The target is a HIT (histidine triad) family protein from Paenibacillus. Its binding site is formed mostly by loops, together with short stretches of helix and several strand residues, and is approached here by a 90-residue helical minibinder. All structures and binding effects described are computed, not measured.

Target sequence: MMPSNDCFVCRKHNGELQVNGGCIYEDEFVYVGHIGSNEPLIYWGYLIVDLKRHAAGYGDMNDDEARAIGSILNKLGRVLKNSENAEHVYSFVQGDAFPHFHIHLIPRYPDTPKEFWHPTNIRNYKEVHGTVNQVDEVCSRLRGDLQREIE

Starting binder: HLNISRAEAVRQLGDFISRKVDLKKKGKDGEDEYKKVAKEMRKFAKEALEQFKDSKDKDDKEFAKALKQIVKKAEKSDPDVLFNILQKFF

The predicted pose of the binder on its target:
């Protein structure tokens, strides 16, 4: 079944729901945006990489989609390291609530205490959280840097 | 009272957000039902909070913090705000 109006990942791609920082990258297969937050501060550079088609997860992509996902993940990793000074990039797939494939992509910055070195714990390190305006600035830089990577 | 998984609670909150998006598109024609859905969402979030607030699970504790924000904002905030609160639990 094609995408439903009941899926907020689809609604995000349709522009019906706005995320902090807006769209960083979009093509036929992939949408990239920044994570939102329930707190006044948001983890810098915490990205969500979506498959645009409403498909549940690993095993449900076609080969073109899988290649597009792999390619953008590697480019985002390079941009985060080279332009935003990330020393490592974590990724994980969860998706327990909604069957729409997306990847959490989270940079680890220098001087992060080792107690936070874990894909799901890294986001609790509050020293690298910024305001919505700071997130807008990060997203603006990422858009430009990623465009240069795609060439 | 409630006895559901975190994933199921997130799914139901998402349904409320989707309904608010659709009703907001109707403008004044959807306003009364939008307010009703917002109150239902707040009620559900309060019930879910009672289930998750005392859990020893680290992820449930983080979800409970989000549920507190949903209780405060469900009737007063645009669906975008509610979506951004819940996004990390998808």
């Amino acid at each position: 079944m094609m995408p439903s109006n009941d899926c907020f990942v689809c609604r995000k791609h349709n522009g019906e729901l706005q995320v902090n920082g807006g769209c960083i990258y979009e093509d036929e297969f992939v949408y990239v945006g920044h994570i939102g937050s329930n707190e006044p501060l948001i983890y810098w550079g915490y990205l969500i990489v979506d498959l645009k088609r409403h498909a549940a997860g690993y095993g449900d992509m076609n080969d073109d989609e899988a290649r597009a996902i792999g390619s953008i993940l590697n480019k985002l990793g390079r941009v985060l390291k080279n332009s935003e000074n990330a020393e490592h990039v974590y990724s994980f797939v969860q998706g327990d609530a909604f069957p729409h494939f997306h990847i959490h992509l989270i940079p680890r910055y220098p001087d992060t205490p080792k107690e936070f070195w874990h894909p799901t714990n890294i986001r609790n390190y509050k020293e690298v959280h910024g305001t919505v305006n700071q997130v807008d600035e990060v997203c603006s830089r990422l858009r430009g840097d990623l465009q240069r990577e795609i060439e | 009272h409630l006895n559901i998984s975190r994933a199921e609670a997130v799914r139901q909150l998402g349904d409320f957000i989707s309904r608010k998006v659709d009703l907001k598109k109707k403008g004044k024609d959807g306003e009364d039902e939008y307010k009703k859905v917002a109150k239902e969402m707040r009620k559900f979030a309060k019930e879910a909070l009672e289930q998750f607030k005392d859990s020893k699970d680290k992820d449930d504790k983080e979800f409970a913090k989000a549920l507190k924000q949903i209780v405060k904002k469900a009737e007063k905030s645009d669906p975008d705000v509610l979506f951004n609160i819940l996004q990390k639990f998808f």

At the start, binder helix 1 lies against the target's R11, E16 and L17, helix 4 runs along target loops 17–20 and 35–38, and the binder's terminal residue meets the target's F8 and F98. Below, substitutions and positions refer to the binder, while names such as R11 refer to the target unless marked otherwise.

Once K to H at position 25 and K to S at position 65 are made, the binder is predicted to grip the target about as tightly as the starting design does. Position 25 gives up a salt bridge with E16 but escapes the like charge of R11, which may balance out. The serine hydrogen bonds to N38, and binder E62 pairs with R123. Neither substitution is kept.

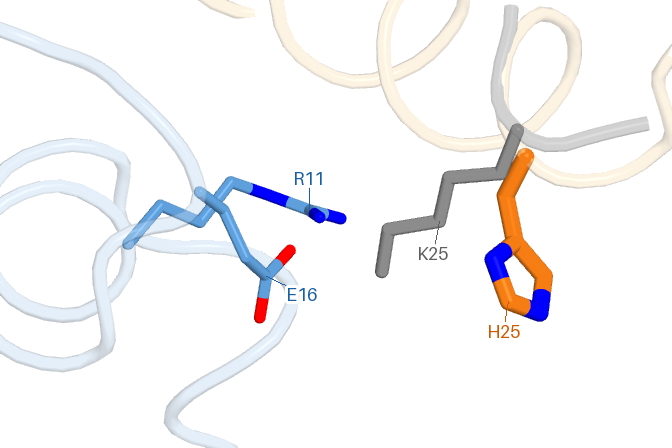
K to H at position 25 beside target R11 and E16, with the old side chain gray, the new one orange and target residues blue. Only one of the repeated predictions is pictured each time, with dashes for its possible hydrogen bonds; the text counts only contacts that most of the models share.

The mutant with V to A at position 10 and K to Y at position 88 also comes out level in predicted affinity. The tyrosine extends packing from I35 to Y46 and R123, while the smaller alanine only grazes A97. Gain and loss may cancel, and the starting design stays.

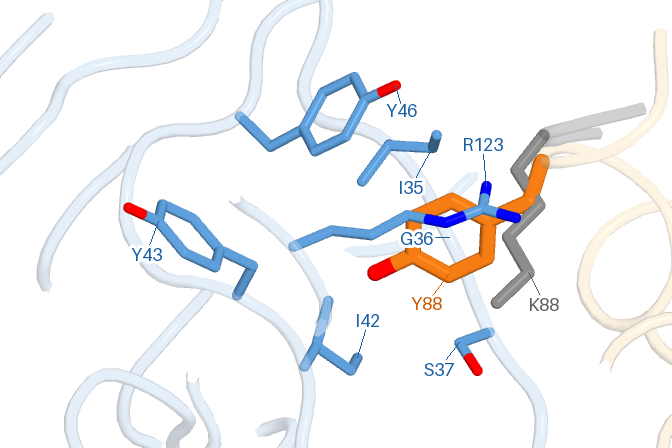
K to Y at position 88, with target I35, Y46 and R123.

R to Q at position 11 with N to D at position 84 is a modelled affinity-reducing change. The glutamine gains packing on F98, but position 84 loses its hydrogen bonds to the backbone of Q18, N20 and S37. Unlike asparagine, charged aspartate has no side-chain hydrogen to donate, a plausible reason for the drop.

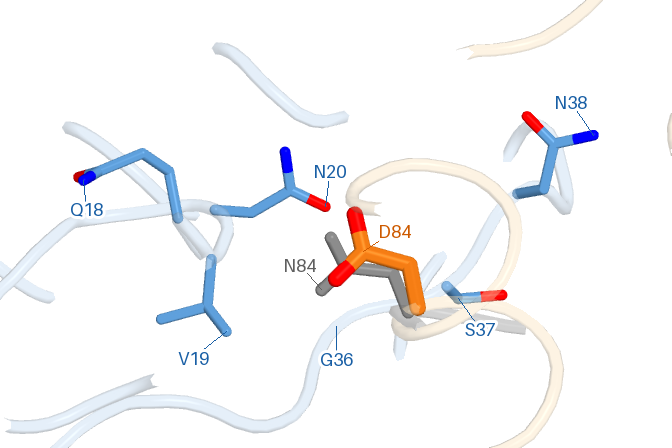
N to D at position 84, with target Q18, N20, G36 and S37.

With S to D at position 18 and D to S at position 80, the expected grip matches that of the best design so far. Position 18 trades hydrogen bonds to R11 and the D6 backbone for a salt bridge with R11. Position 80 stops packing on L17 but still bonds to the Q18 backbone. The pair is not retained.

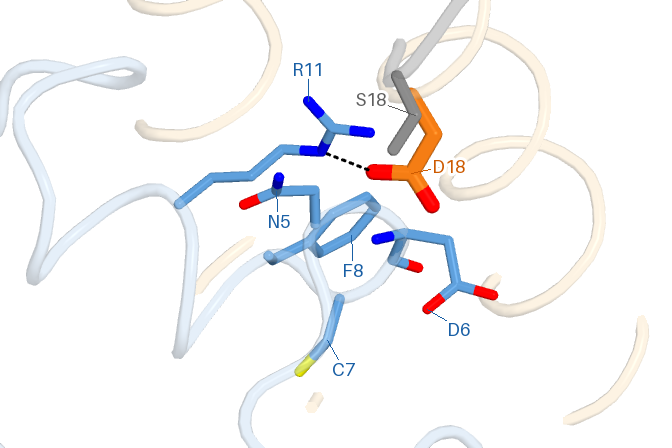
S to D at position 18, with target D6, F8 and R11.

Predicted affinity is flat for A to G at position 66 with I to M at position 85. Position 66 scarcely reaches N38 either way, and methionine rests on N38 as isoleucine does, so little changes.

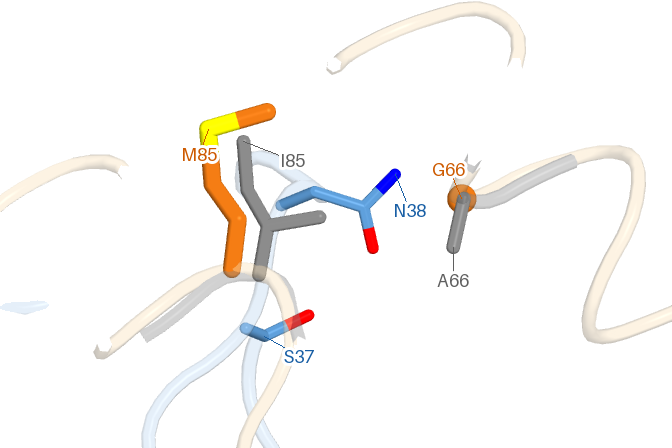
I to M at position 85 and A to G at position 66, with target S37 and N38.

In the modelled complex, D to E at position 22 with N to T at position 84 lowers affinity. The glutamate preserves the salt bridge with R11. The short, branched threonine packs on V19, G36 and S37 but makes none of the asparagine's hydrogen bonds, again suggesting that those bonds matter. Binder S18 also loses its bond to R11.

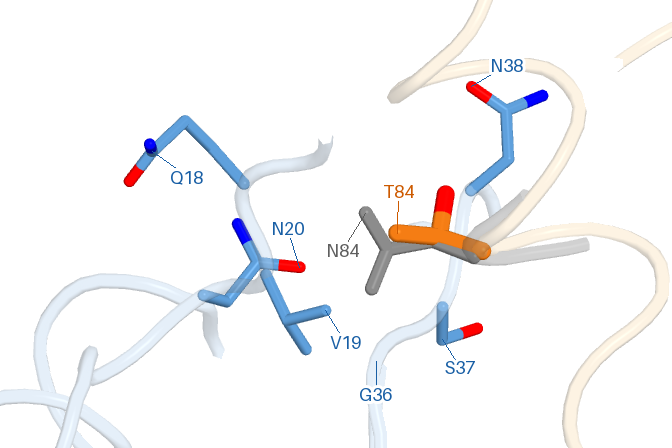
N to T at position 84, with target V19, N20, G36 and S37.

After F to S at position 89 and F to N at position 90, the binder is predicted to hold on more loosely than the best design so far. Position 89 only brushes Q94 in both forms. The asparagine finds hydrogen bonds to the D96 and A97 backbone but loses contact with F8, and polar bonds probably compensate poorly for that hydrophobic packing.

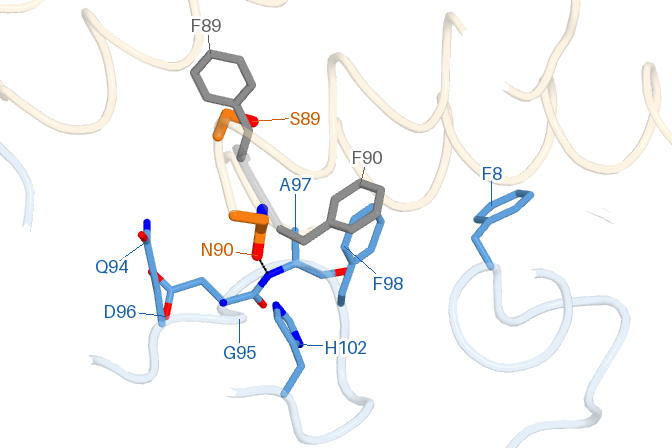
F to N at position 90 and F to S at position 89, with target F8, Q94, D96, A97 and F98.

For D to S at position 78 with I to S at position 85, computed affinity reads about the same. Position 78 has no lasting target contact, and even serine at 85 still touches N38, so bulk seems unnecessary there. The starting design remains the best so far.

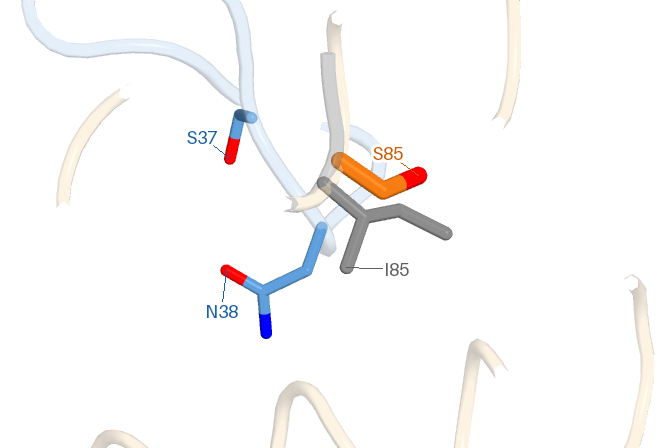
I to S at position 85, with target S37 and N38.

Q to L at position 69 with I to T at position 85 is predicted to be affinity-neutral. Both positions largely let go of N38, which suggests that packing on this polar loop residue contributes little.

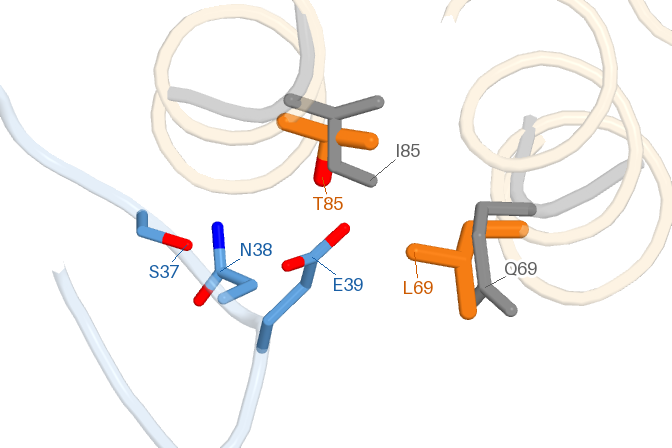
I to T at position 85 and Q to L at position 69, with target S37, N38 and E39.

Once S to N at position 18 and N to Q at position 84 are made, the predicted grip is tighter than that of the best design so far. Position 18 keeps a hydrogen bond to R11 and trades its D6 bond for packing on F8. The longer glutamine drops the Q18 and S37 bonds but packs on V19 and, unlike aspartate or threonine, retains the bond to the N20 backbone. Binder Q87 switches its hydrogen bond from K12 to the G36 backbone. The credit cannot be divided, and both substitutions are carried forward.

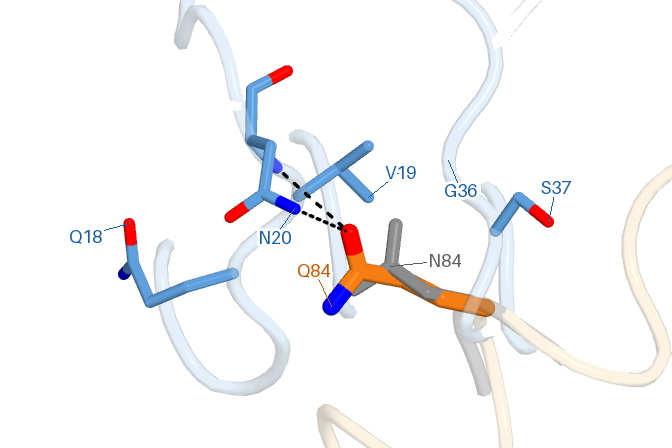
N to Q at position 84, with target V19, N20, G36 and S37.

Modelled affinity goes up with K to M at position 88 and F to L at position 90. Methionine packs on R123 and makes a backbone hydrogen bond to it, while removing a positive charge near that arginine. Leucine keeps the packing on F8 and F98, and its backbone bonds to H102 and H104 instead of G95. A smaller hydrophobic side chain may let the chain end settle against these histidines. Both join the best design so far.

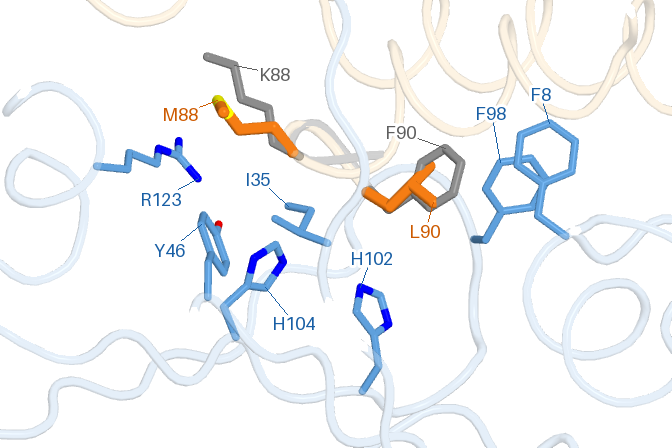
F to L at position 90 and K to M at position 88, with target F8, F98, H102, H104 and R123.

The mutant carrying G to A at position 14 and I to K at position 85 is predicted to reduce affinity. Alanine adds packing on F8 and F98, and lysine still lies on N38, while binder Q87 slips off V19. These contacts do not clearly explain the loss, and the pair is dropped.

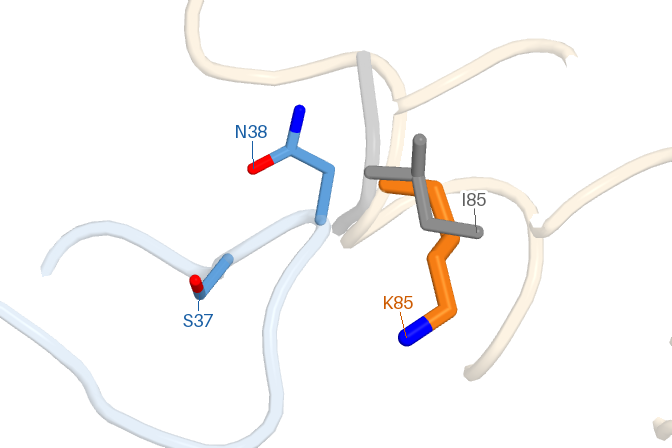
I to K at position 85, with target S37 and N38.

With D to T at position 59 and D to S at position 80, the binder is expected to grip more tightly than the best design so far. Serine preserves the Q18 backbone bond, threonine lightly touches R123, and binder E62 gains a salt bridge with R123. Both that serine and that bridge appear in earlier neutral mutants, so neither clearly accounts for the gain. Both substitutions are kept.

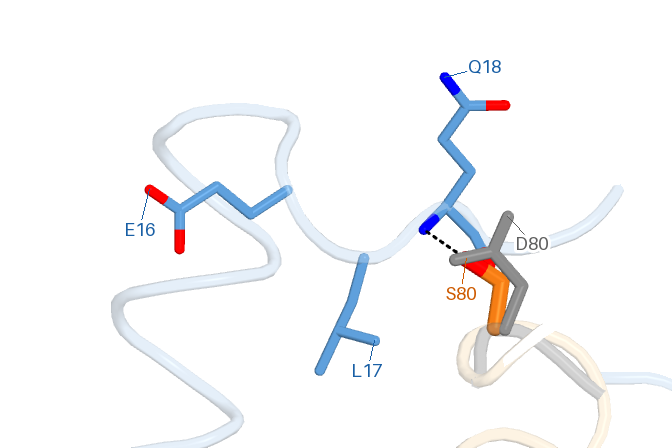
D to S at position 80, with target E16, L17 and Q18.

Predicted affinity falls for N to Q at position 18 with S to D at position 80. The glutamine adds hydrogen bonds to the backbone of D6, C7 and F8, and the restored aspartate regains L17. However, binder V21 leaves R11 and binder D22 sits close to the like-charged E16. The longer side chain may displace helix 1, though the aspartate could equally be responsible.

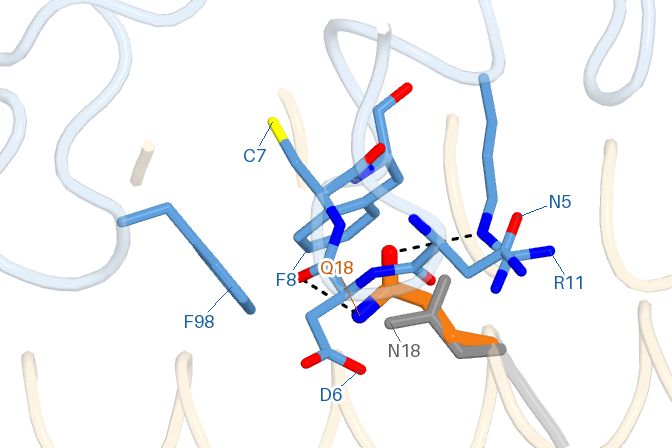
N to Q at position 18, with target D6, C7, F8 and R11.

In complex with the target, Q to N at position 87 with F to Y at position 89 is a predicted affinity-reducing change. Position 89 keeps its backbone bond to Q94. The shorter asparagine holds I35 but loses V19 and the G36 backbone bond, and binder L90 loses its bond to H102. Insufficient reach at 87 is a likely cause.

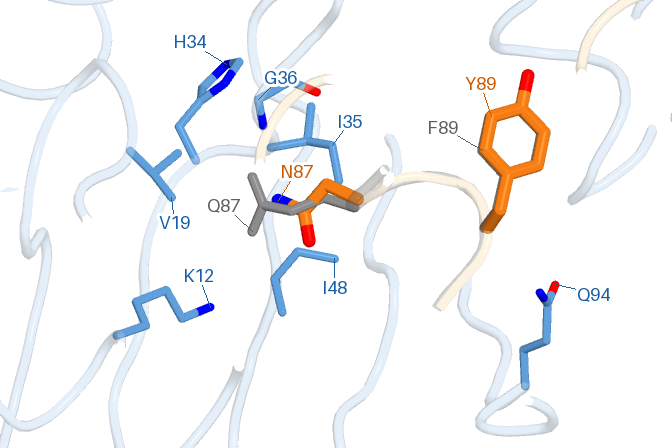
Q to N at position 87 and F to Y at position 89, with target V19, I35, G36 and Q94.

After D to E at position 22 and P to Q at position 79, the computed grip is about that of the best design so far, which stays unchanged. Glutamate keeps the R11 salt bridge but comes near E16, and position 79 hardly meets L17 in either form. This tolerance points to position 84 as the likelier problem in the earlier mutant with glutamate at 22.

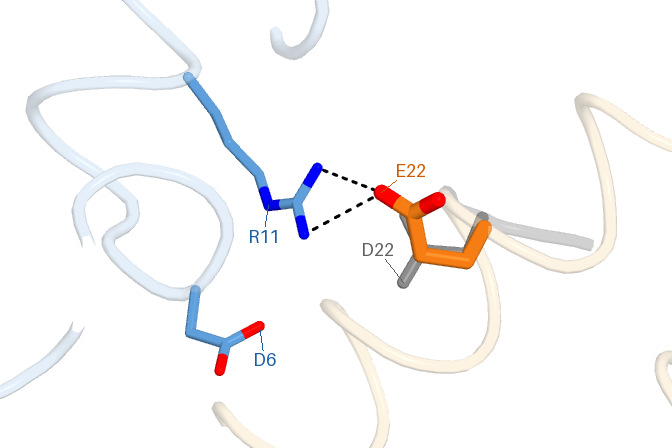
D to E at position 22, with target D6 and R11.

The best design overall carries N at position 18, T at 59, S at 80, Q at 84, M at 88 and L at 90. It is predicted to bind far better than the starting design, with a confidently modelled interface.

Final binder: HLNISRAEAVRQLGDFINRKVDLKKKGKDGEDEYKKVAKEMRKFAKEALEQFKDSKDKTDKEFAKALKQIVKKAEKSDPSVLFQILQMFL

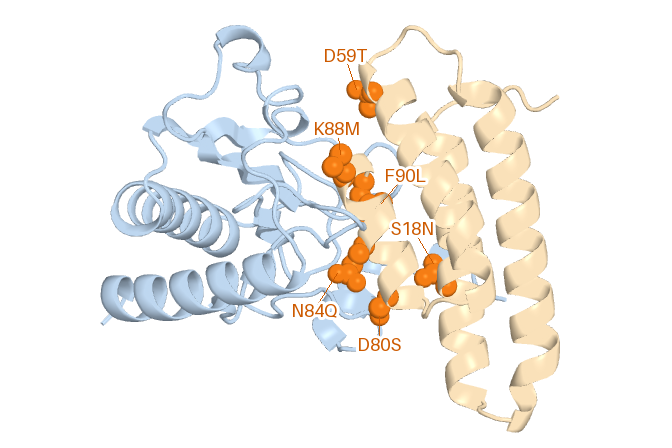
The whole final complex, with the target pale blue, the binder pale orange and side chains that differ from the start as orange spheres.

The predictions favor an interface carried by helix 4 and the chain end, supported by helix 1. Hydrophobic side chains suit position 83, where phenylalanine covers F8, L17 and V19, and position 90, where leucine packs on F8 and F98 while its backbone meets H102 and H104. Position 84 appears to need an amide that bonds to the N20 backbone, and position 87 a glutamine long enough to reach V19 and G36. Methionine at 88 fits against R123, and serine at 80 suffices for the Q18 backbone. On helix 1, the favored arrangement meets R11 with asparagine at 18 and an acid at 22. Position 85 tolerates several uncharged side chains.

Because every mutant pairs substitutions, what to avoid is inferred: aspartate or threonine at 84, a shorter side chain at 87, a polar one at 90, and possibly glutamine at 18, alanine at 14 or lysine at 85. Extra hydrogen bonds alone do not guarantee better predicted binding, especially when they cost hydrophobic packing.